# Side-chain choices in a minibinder against a DUF1801 protein

The target is a DUF1801 domain-containing protein from Pseudomonadota: MDELEHPFKDEIQRLRACILAVDPSIAEGIKWKAPSFRTSEYFATTNLRAKGATGVILHLGAKVRDAPPGGVKIKDPDGLLKWLAGDRAMVEFKTGQDLEDHAESFQALIRQWIRYL

The starting design is a 94-residue minibinder: SREAARRLAAIRSILERQGAGRVLALADDPRFRRALRRRLRRLKRLVRRADPDFPAMPVHIGVELDRIDEFARGQPRVRRRFRRLAAAILRHLQ

Co-folded model of the target and the binder:
């Protein structure tokens, strides 16, 4: 078995634990060779290829649906989201401490996000 | 990086020359074919405009591939051909 040799393995495990703790309905899987998370649909995928950062892309999965008018609306007082499209955003943490410092705010984003699924 | 740019160029070539047209050719229903074409164009645009150094680019492309795969679930021949295209793209994202 080839273990993950990612330089931020501990940060990825912390990120996984943080996401799974948001709600009991959240399950883990693998998409595109990266840890990914779902409720009824996959909504988050870790970015194992990030250079110097550990990240997650939030999305609305593969199911065909109408885009919400004006996009997904999320209260983000800490400014953690980098929007890639109206229904897709990224969060990056430069260090494990960066994740720890923003864990509650991050979990609040995920709690809001999964309501769109 | 030079390697990331090469991978992205290979993906662009796959979409333009070999893959998208062959997938569309299997779509007999005009309404389905139009919607499929729009989705394939979105994928092409994403890959064309991609920054090879954007750290989340493989995931970004992967989400679009999965959306097209799900869209084609009721069209087995189209879905099978698309999965060959998607596999080729994913190999270059490794």
């Amino acid at each position: 078995m080839d273990e993950l040799e990612h330089p931020f393995k501990d940060e990825i495990q912390r990120l996984r634990a943080c996401i799974l703790a948001v709600d009991p309905s959240i399950a883990e899987g693998i998409k595109w060779k990266a840890p990914s998370f779902r409720t009824s649909e996959y909504f988050a995928t870790t970015n194992l290829r990030a250079k110097g950062a550990t990240g997650v892309i939030l999305h609305l999965g593969a199911k065909v649906r109408d885009a919400p008018p004006g996009g997904v609306k999320i209260k983000d007082p800490d400014g953690l989201l980098k929007w890639l499209a109206g229904d897709r955003a990224m969060v990056e943490f430069k260090t494990g401490q960066d994740l720890e410092d923003h864990a509650e705010s991050f979990q609040a984003l995920i709690r809001q996000w999964i309501r769109y699924l | 990086s030079r390697e990331a740019a090469r991978r992205l160029a290979a993906i662009r070539s796959i979409l333009e020359r070999q893959g998208a047209g062959r997938v569309l050719a299997l779509a007999d229903d005009p309404r389905f074919r139009r919607a499929l074409r729009r989705r394939l164009r979105r994928l092409k645009r994403l890959v064309r405009r991609a920054d090879p150094d954007f750290p989340a680019m493989p995931v970004h492309i992967g989400v679009e591939l999965d959306r097209i795969d799900e869209f084609a679930r009721g069209q087995p021949r189209v879905r099978r051909r698309f999965r060959r295209l998607a596999a080729a793209i994913l190999r270059h994202l490794q």

The site on the target combines strands, which carry Lys31, Ile57, Leu84, Arg88 and Met90, with loops, which carry Trp32, Arg49, His59, Gly61 and Ala62. The binder meets it with helix 4, the loop before that helix, and the end of helix 5. The structures and binding effects described here, however plausible, are computed rather than measured.

Each variant carries one mutation and is compared with the template, meaning the best design so far.

## The loop and helix 4

F54V shortens the binder's loop residue Phe54, which rests against target Leu84 and Met90. In the starting template, the mutation is predicted to be unfavorable to binding. No reliable bound arrangement emerges, so contacts cannot explain the result.

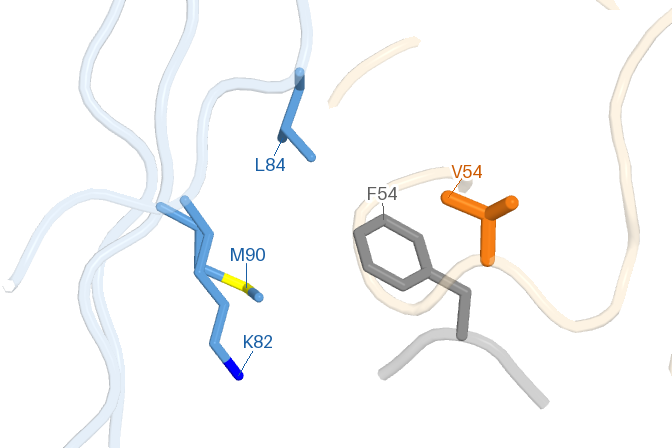
F54V beside target Leu84 and Met90, with the old side chain gray, the new one orange and target residues blue. In every panel, a dashed line is a polar contact in that particular model; a bond that most other predictions lack is treated as absent in the text.

V63L lengthens Val63 of helix 4, which sits among target Trp32, His59 and Arg88. The modelled interaction is neither clearly stronger nor weaker than the template's. Leucine keeps these neighbors and reaches target Gly61, while binder His60 loses a backbone hydrogen bond to target Arg88. The gain and loss may cancel, and the template keeps valine.

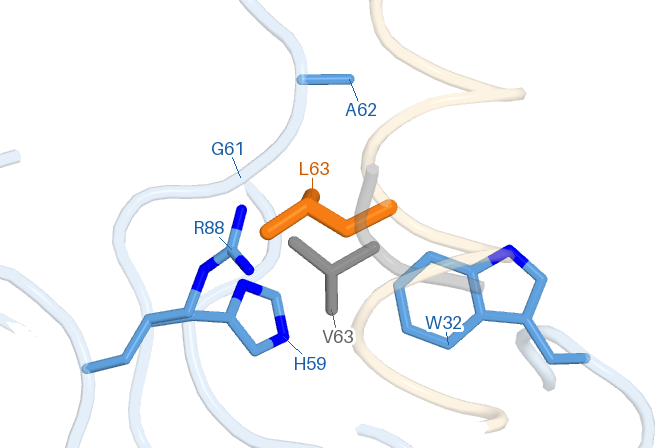
V63L among target Trp32, His59, Gly61 and Arg88.

V63D puts a carboxylate where the same valine meets target Trp32, His59 and Arg88. This variant is expected to bind far less strongly, and it finds no dependable placement. Even with an arginine nearby, stripping water from a charged group probably costs too much here.

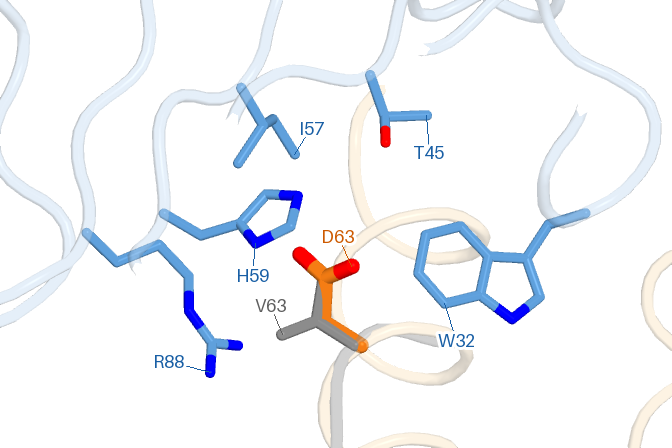
V63D laid onto the template's pose, with target Trp32, His59 and Arg88.

R67K replaces binder Arg67, which hydrogen-bonds to the target's Gly61 backbone, touches Ala62 and forms a salt bridge with Asp87, close to the like-charged Arg88. With this mutation, the complex is predicted to be about as stable as before. Lysine loses the hydrogen bond but preserves the rest, suggesting that this bond contributes little. Arginine stays in the template.

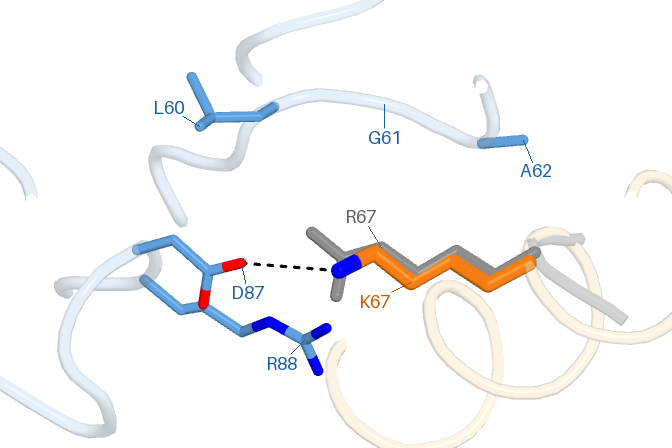
R67K near target Gly61, Ala62, Asp87 and Arg88.

F71W enlarges the helix 4 ring that lies against target Val64. In the predictions, this binder performs like the template. Tryptophan touches the same valine and finds no new partner, so its extra area apparently goes unused. The mutation is not kept.

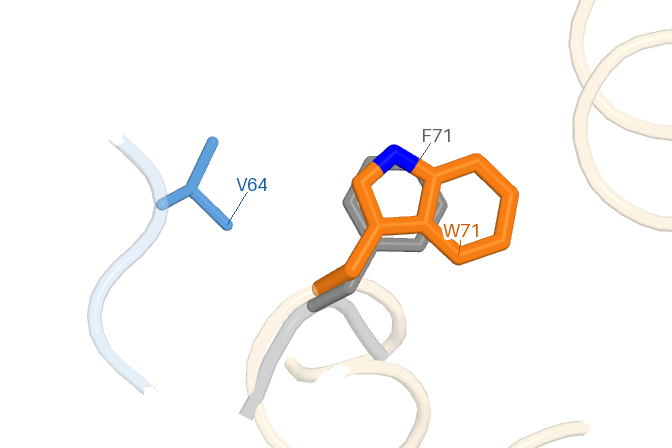
F71W beside target Val64.

## Helix 5 at the target's tryptophan

L90I changes the branching of binder Leu90, which leans on target Trp32. The binder bearing it is predicted to outperform the template. Isoleucine still meets the tryptophan. Elsewhere, binder Arg42 is no longer close to the like-charged target Arg88, binder Phe54 leaves target Met90, and binder His60 loses its backbone hydrogen bond. A better fit or reduced repulsion could be responsible, but the contacts do not settle the matter. L90I enters the template.

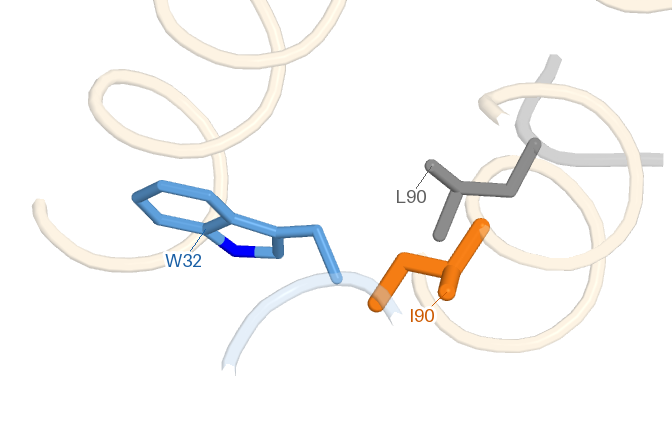
L90I against target Trp32.

## The target-facing side of helix 4

R67Y puts a neutral ring in place of binder Arg67, with its links to target Gly61, Ala62 and Asp87. The mutation is computed to be highly unfavorable to binding, and no convincing complex results. Since lysine was tolerated, the position seems to suit a flexible, positive side chain, although charge and shape are not separated here.

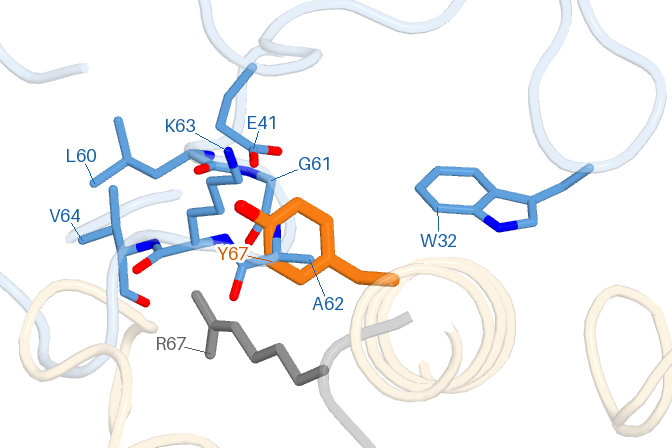
R67Y laid onto the template's pose, near target Gly61, Ala62 and Val64.

H60M replaces binder His60, which lies against target Arg88 and hydrogen-bonds to it. Relative to the template, the predicted interaction is weaker. Methionine touches target Leu84 instead, and this nonpolar contact apparently fails to repay the loss of the arginine.

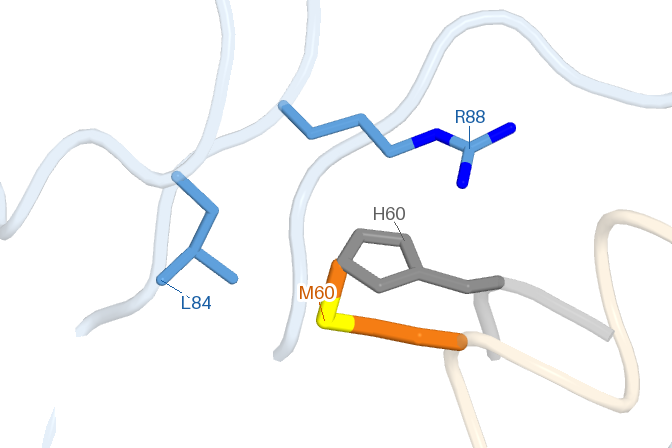
H60M with target Leu84 and Arg88.

H60Q offers a polar amide in place of the same histidine beside target Arg88. This variant is expected to bind less strongly. Glutamine also trades the arginine for target Leu84, while target Trp32 loses binder Val63 and gains binder Leu65 and Ala86. Both replacements point to histidine's geometry, beyond mere polarity, as what holds Arg88.

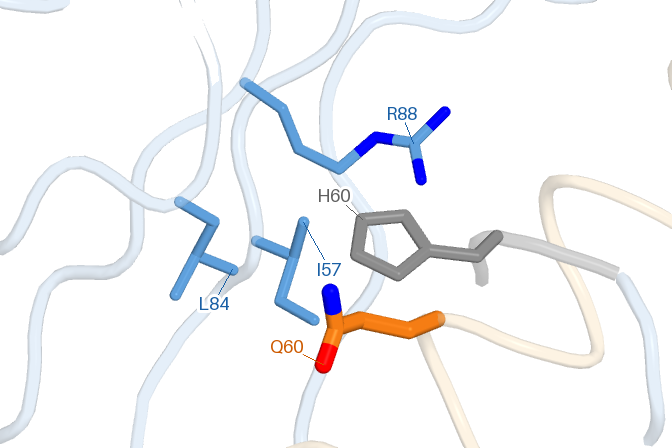
H60Q with target Ile57, Leu84 and Arg88.

V63L returns, now alongside Ile90, again replacing the valine that touches target Trp32, His59 and Arg88. With it, the modelled complex is more stable. Leucine again adds target Gly61, and binder Asp66 gains target Ala62, although binder Arg67 loses its salt bridge. The His60 backbone bond that leucine cost earlier is already absent, which may let the added packing count. V63L is carried forward, showing how a mutation's value can depend on its background.

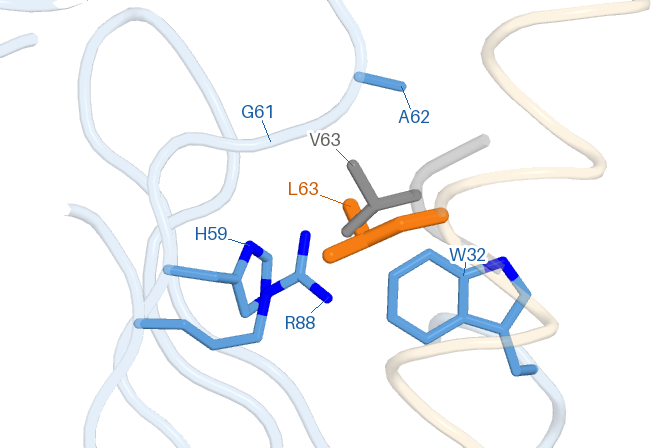
V63L in the Ile90 template, among target Trp32, His59, Gly61, Ala62 and Arg88.

L63Y introduces a phenol ring where binder Leu63 fits among target Trp32, His59, Gly61 and Arg88. The binder falls far below the template in the predictions, with no well-defined bound position. The rigid ring is probably too large for this space.

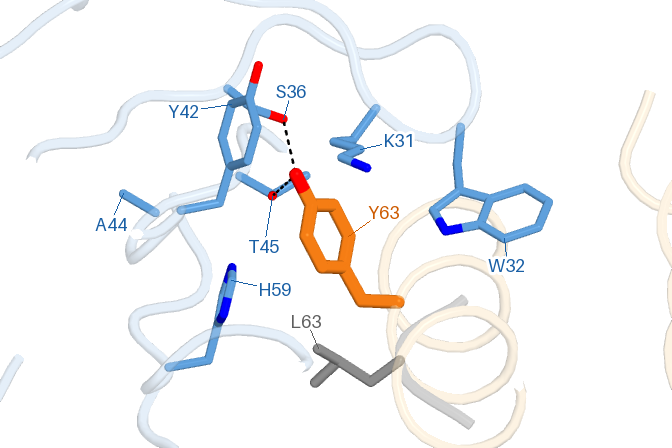
L63Y with target Lys31, Trp32, Tyr42, Thr45 and His59.

D66V replaces binder Asp66, which forms a salt bridge with target Lys31, hydrogen-bonds to target Trp32, and touches both that ring and Ala62. The binder bearing it is predicted to underperform the template by a wide margin and cannot be placed with confidence. Valine can supply neither polar interaction, which likely accounts for the loss.

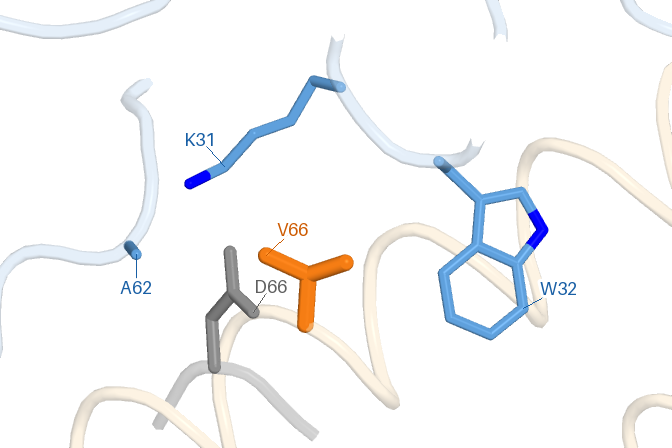
D66V beside target Lys31, Trp32 and Ala62.

## The edges and center of the interface

F54D puts a charge in the binder's loop, where Phe54 now touches only target Leu84. In this template, the mutation is predicted to favor binding. Aspartate makes no lasting contact with the target, but binder Gln94 gains a hydrogen bond to the target's Trp32 backbone and a contact with its Leu48.

The benefit therefore seems indirect. Aspartate may suit a solvent-exposed loop better than phenylalanine or valine does, though valine was tried in a different template. F54D is carried forward.

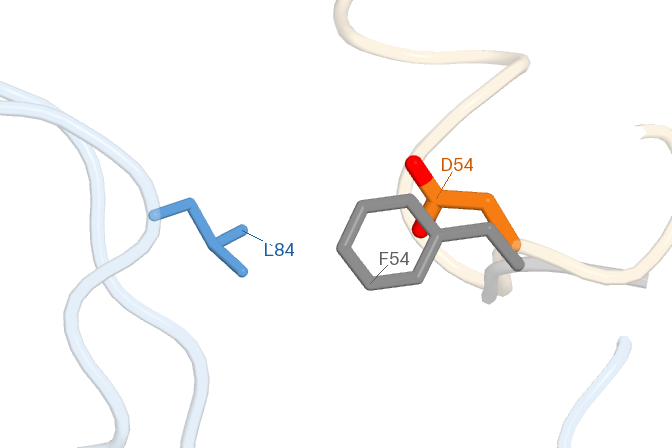
F54D near target Leu84.

L93K alters Leu93 of helix 5, whose backbone hydrogen-bonds to target Arg49. The computed interaction is much weaker than the template's. Lysine lies against target Trp32 and bonds to its backbone. Among other shifts, binder Pro52, Pro55 and Ala56 lose their respective contacts with target Arg49, Met90 and Ile57. The new contacts appear to come at the price of unseating the binder's loop.

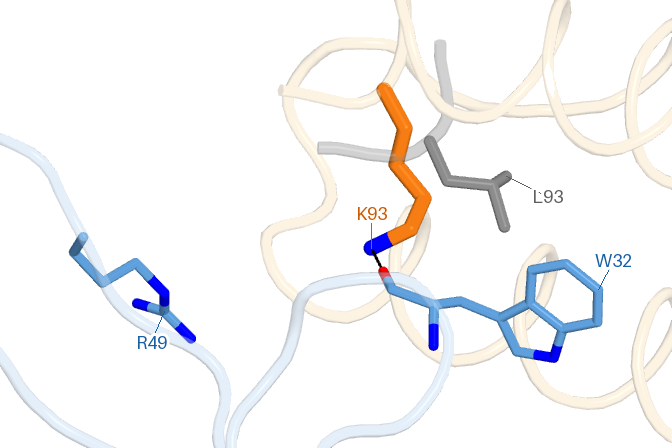
L93K with target Trp32 and Arg49.

L63F places a purely hydrophobic ring where binder Leu63 meets target Trp32, His59, Gly61 and Arg88. The variant is expected to bind far less strongly, and its placement is uncertain. Phenylalanine fares like tyrosine without having a hydroxyl, so bulk and shape are the likelier problem in both.

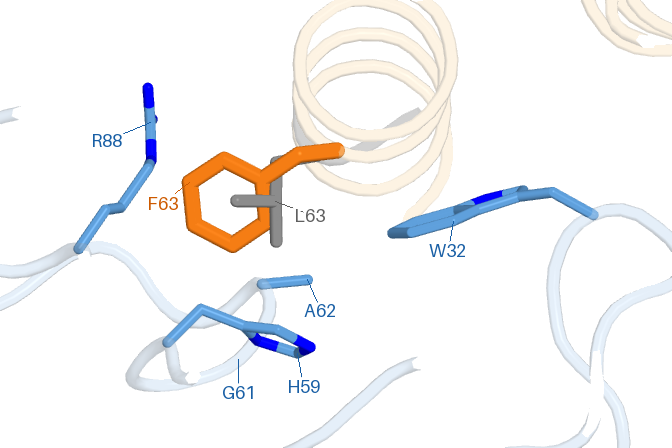
L63F among target Trp32, His59, Gly61 and Arg88.

P55D replaces the binder's loop residue Pro55, which rests on target Met90. The resulting complex is predicted to be much less stable. Aspartate sits near the like-charged target Glu92. Binder Arg67 regains its bond to target Gly61, but binder Val59, Leu93 and Gln94 lose contacts with target His59, Arg49 and Leu48, respectively. Repulsion and the loss of proline's rigidity probably both disturb the fit.

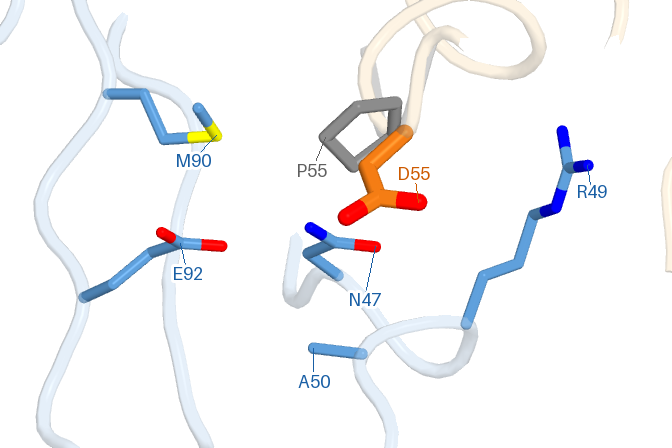
P55D near target Arg49, Met90 and Glu92.

## The whole interface

The best design carries L90I, V63L and F54D, and is predicted to bind far better than the start: SREAARRLAAIRSILERQGAGRVLALADDPRFRRALRRRLRRLKRLVRRADPDDPAMPVHIGLELDRIDEFARGQPRVRRRFRRLAAAIIRHLQ

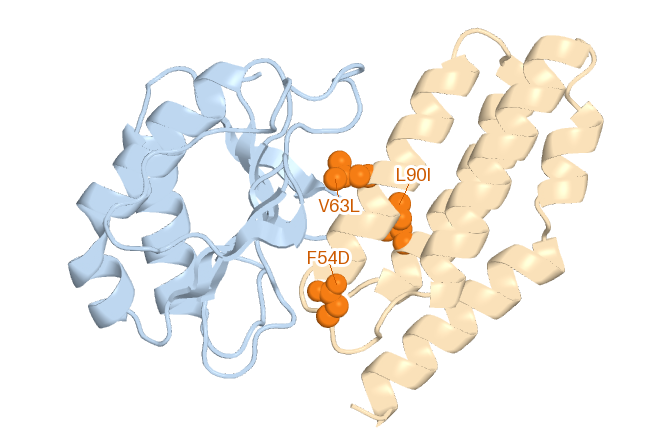
The final complex, with the target pale blue, the binder pale orange and the side chains of F54D, V63L and L90I as orange spheres.

The predictions favor a binder that surrounds target Trp32 with aliphatic side chains: Val59 and Leu63 from helix 4, and Ile90 from helix 5. At binder position 63, valine serves and leucine does better once Ile90 is present, whereas aspartate and aromatic rings are strongly disfavored.

Around this center, they favor specific polar partners: binder Asp66 for target Lys31 and Trp32, binder His60 for target Arg88, and a flexible, positive residue at binder position 67. Position 71 accepts either phenylalanine or tryptophan.

At the binder's edges, they favor Pro55 against target Met90 and leucine over lysine at position 93. Charge needs careful placement: aspartate suits position 54, where it has no steady partner, but is best avoided one residue later, where it faces the target's Glu92.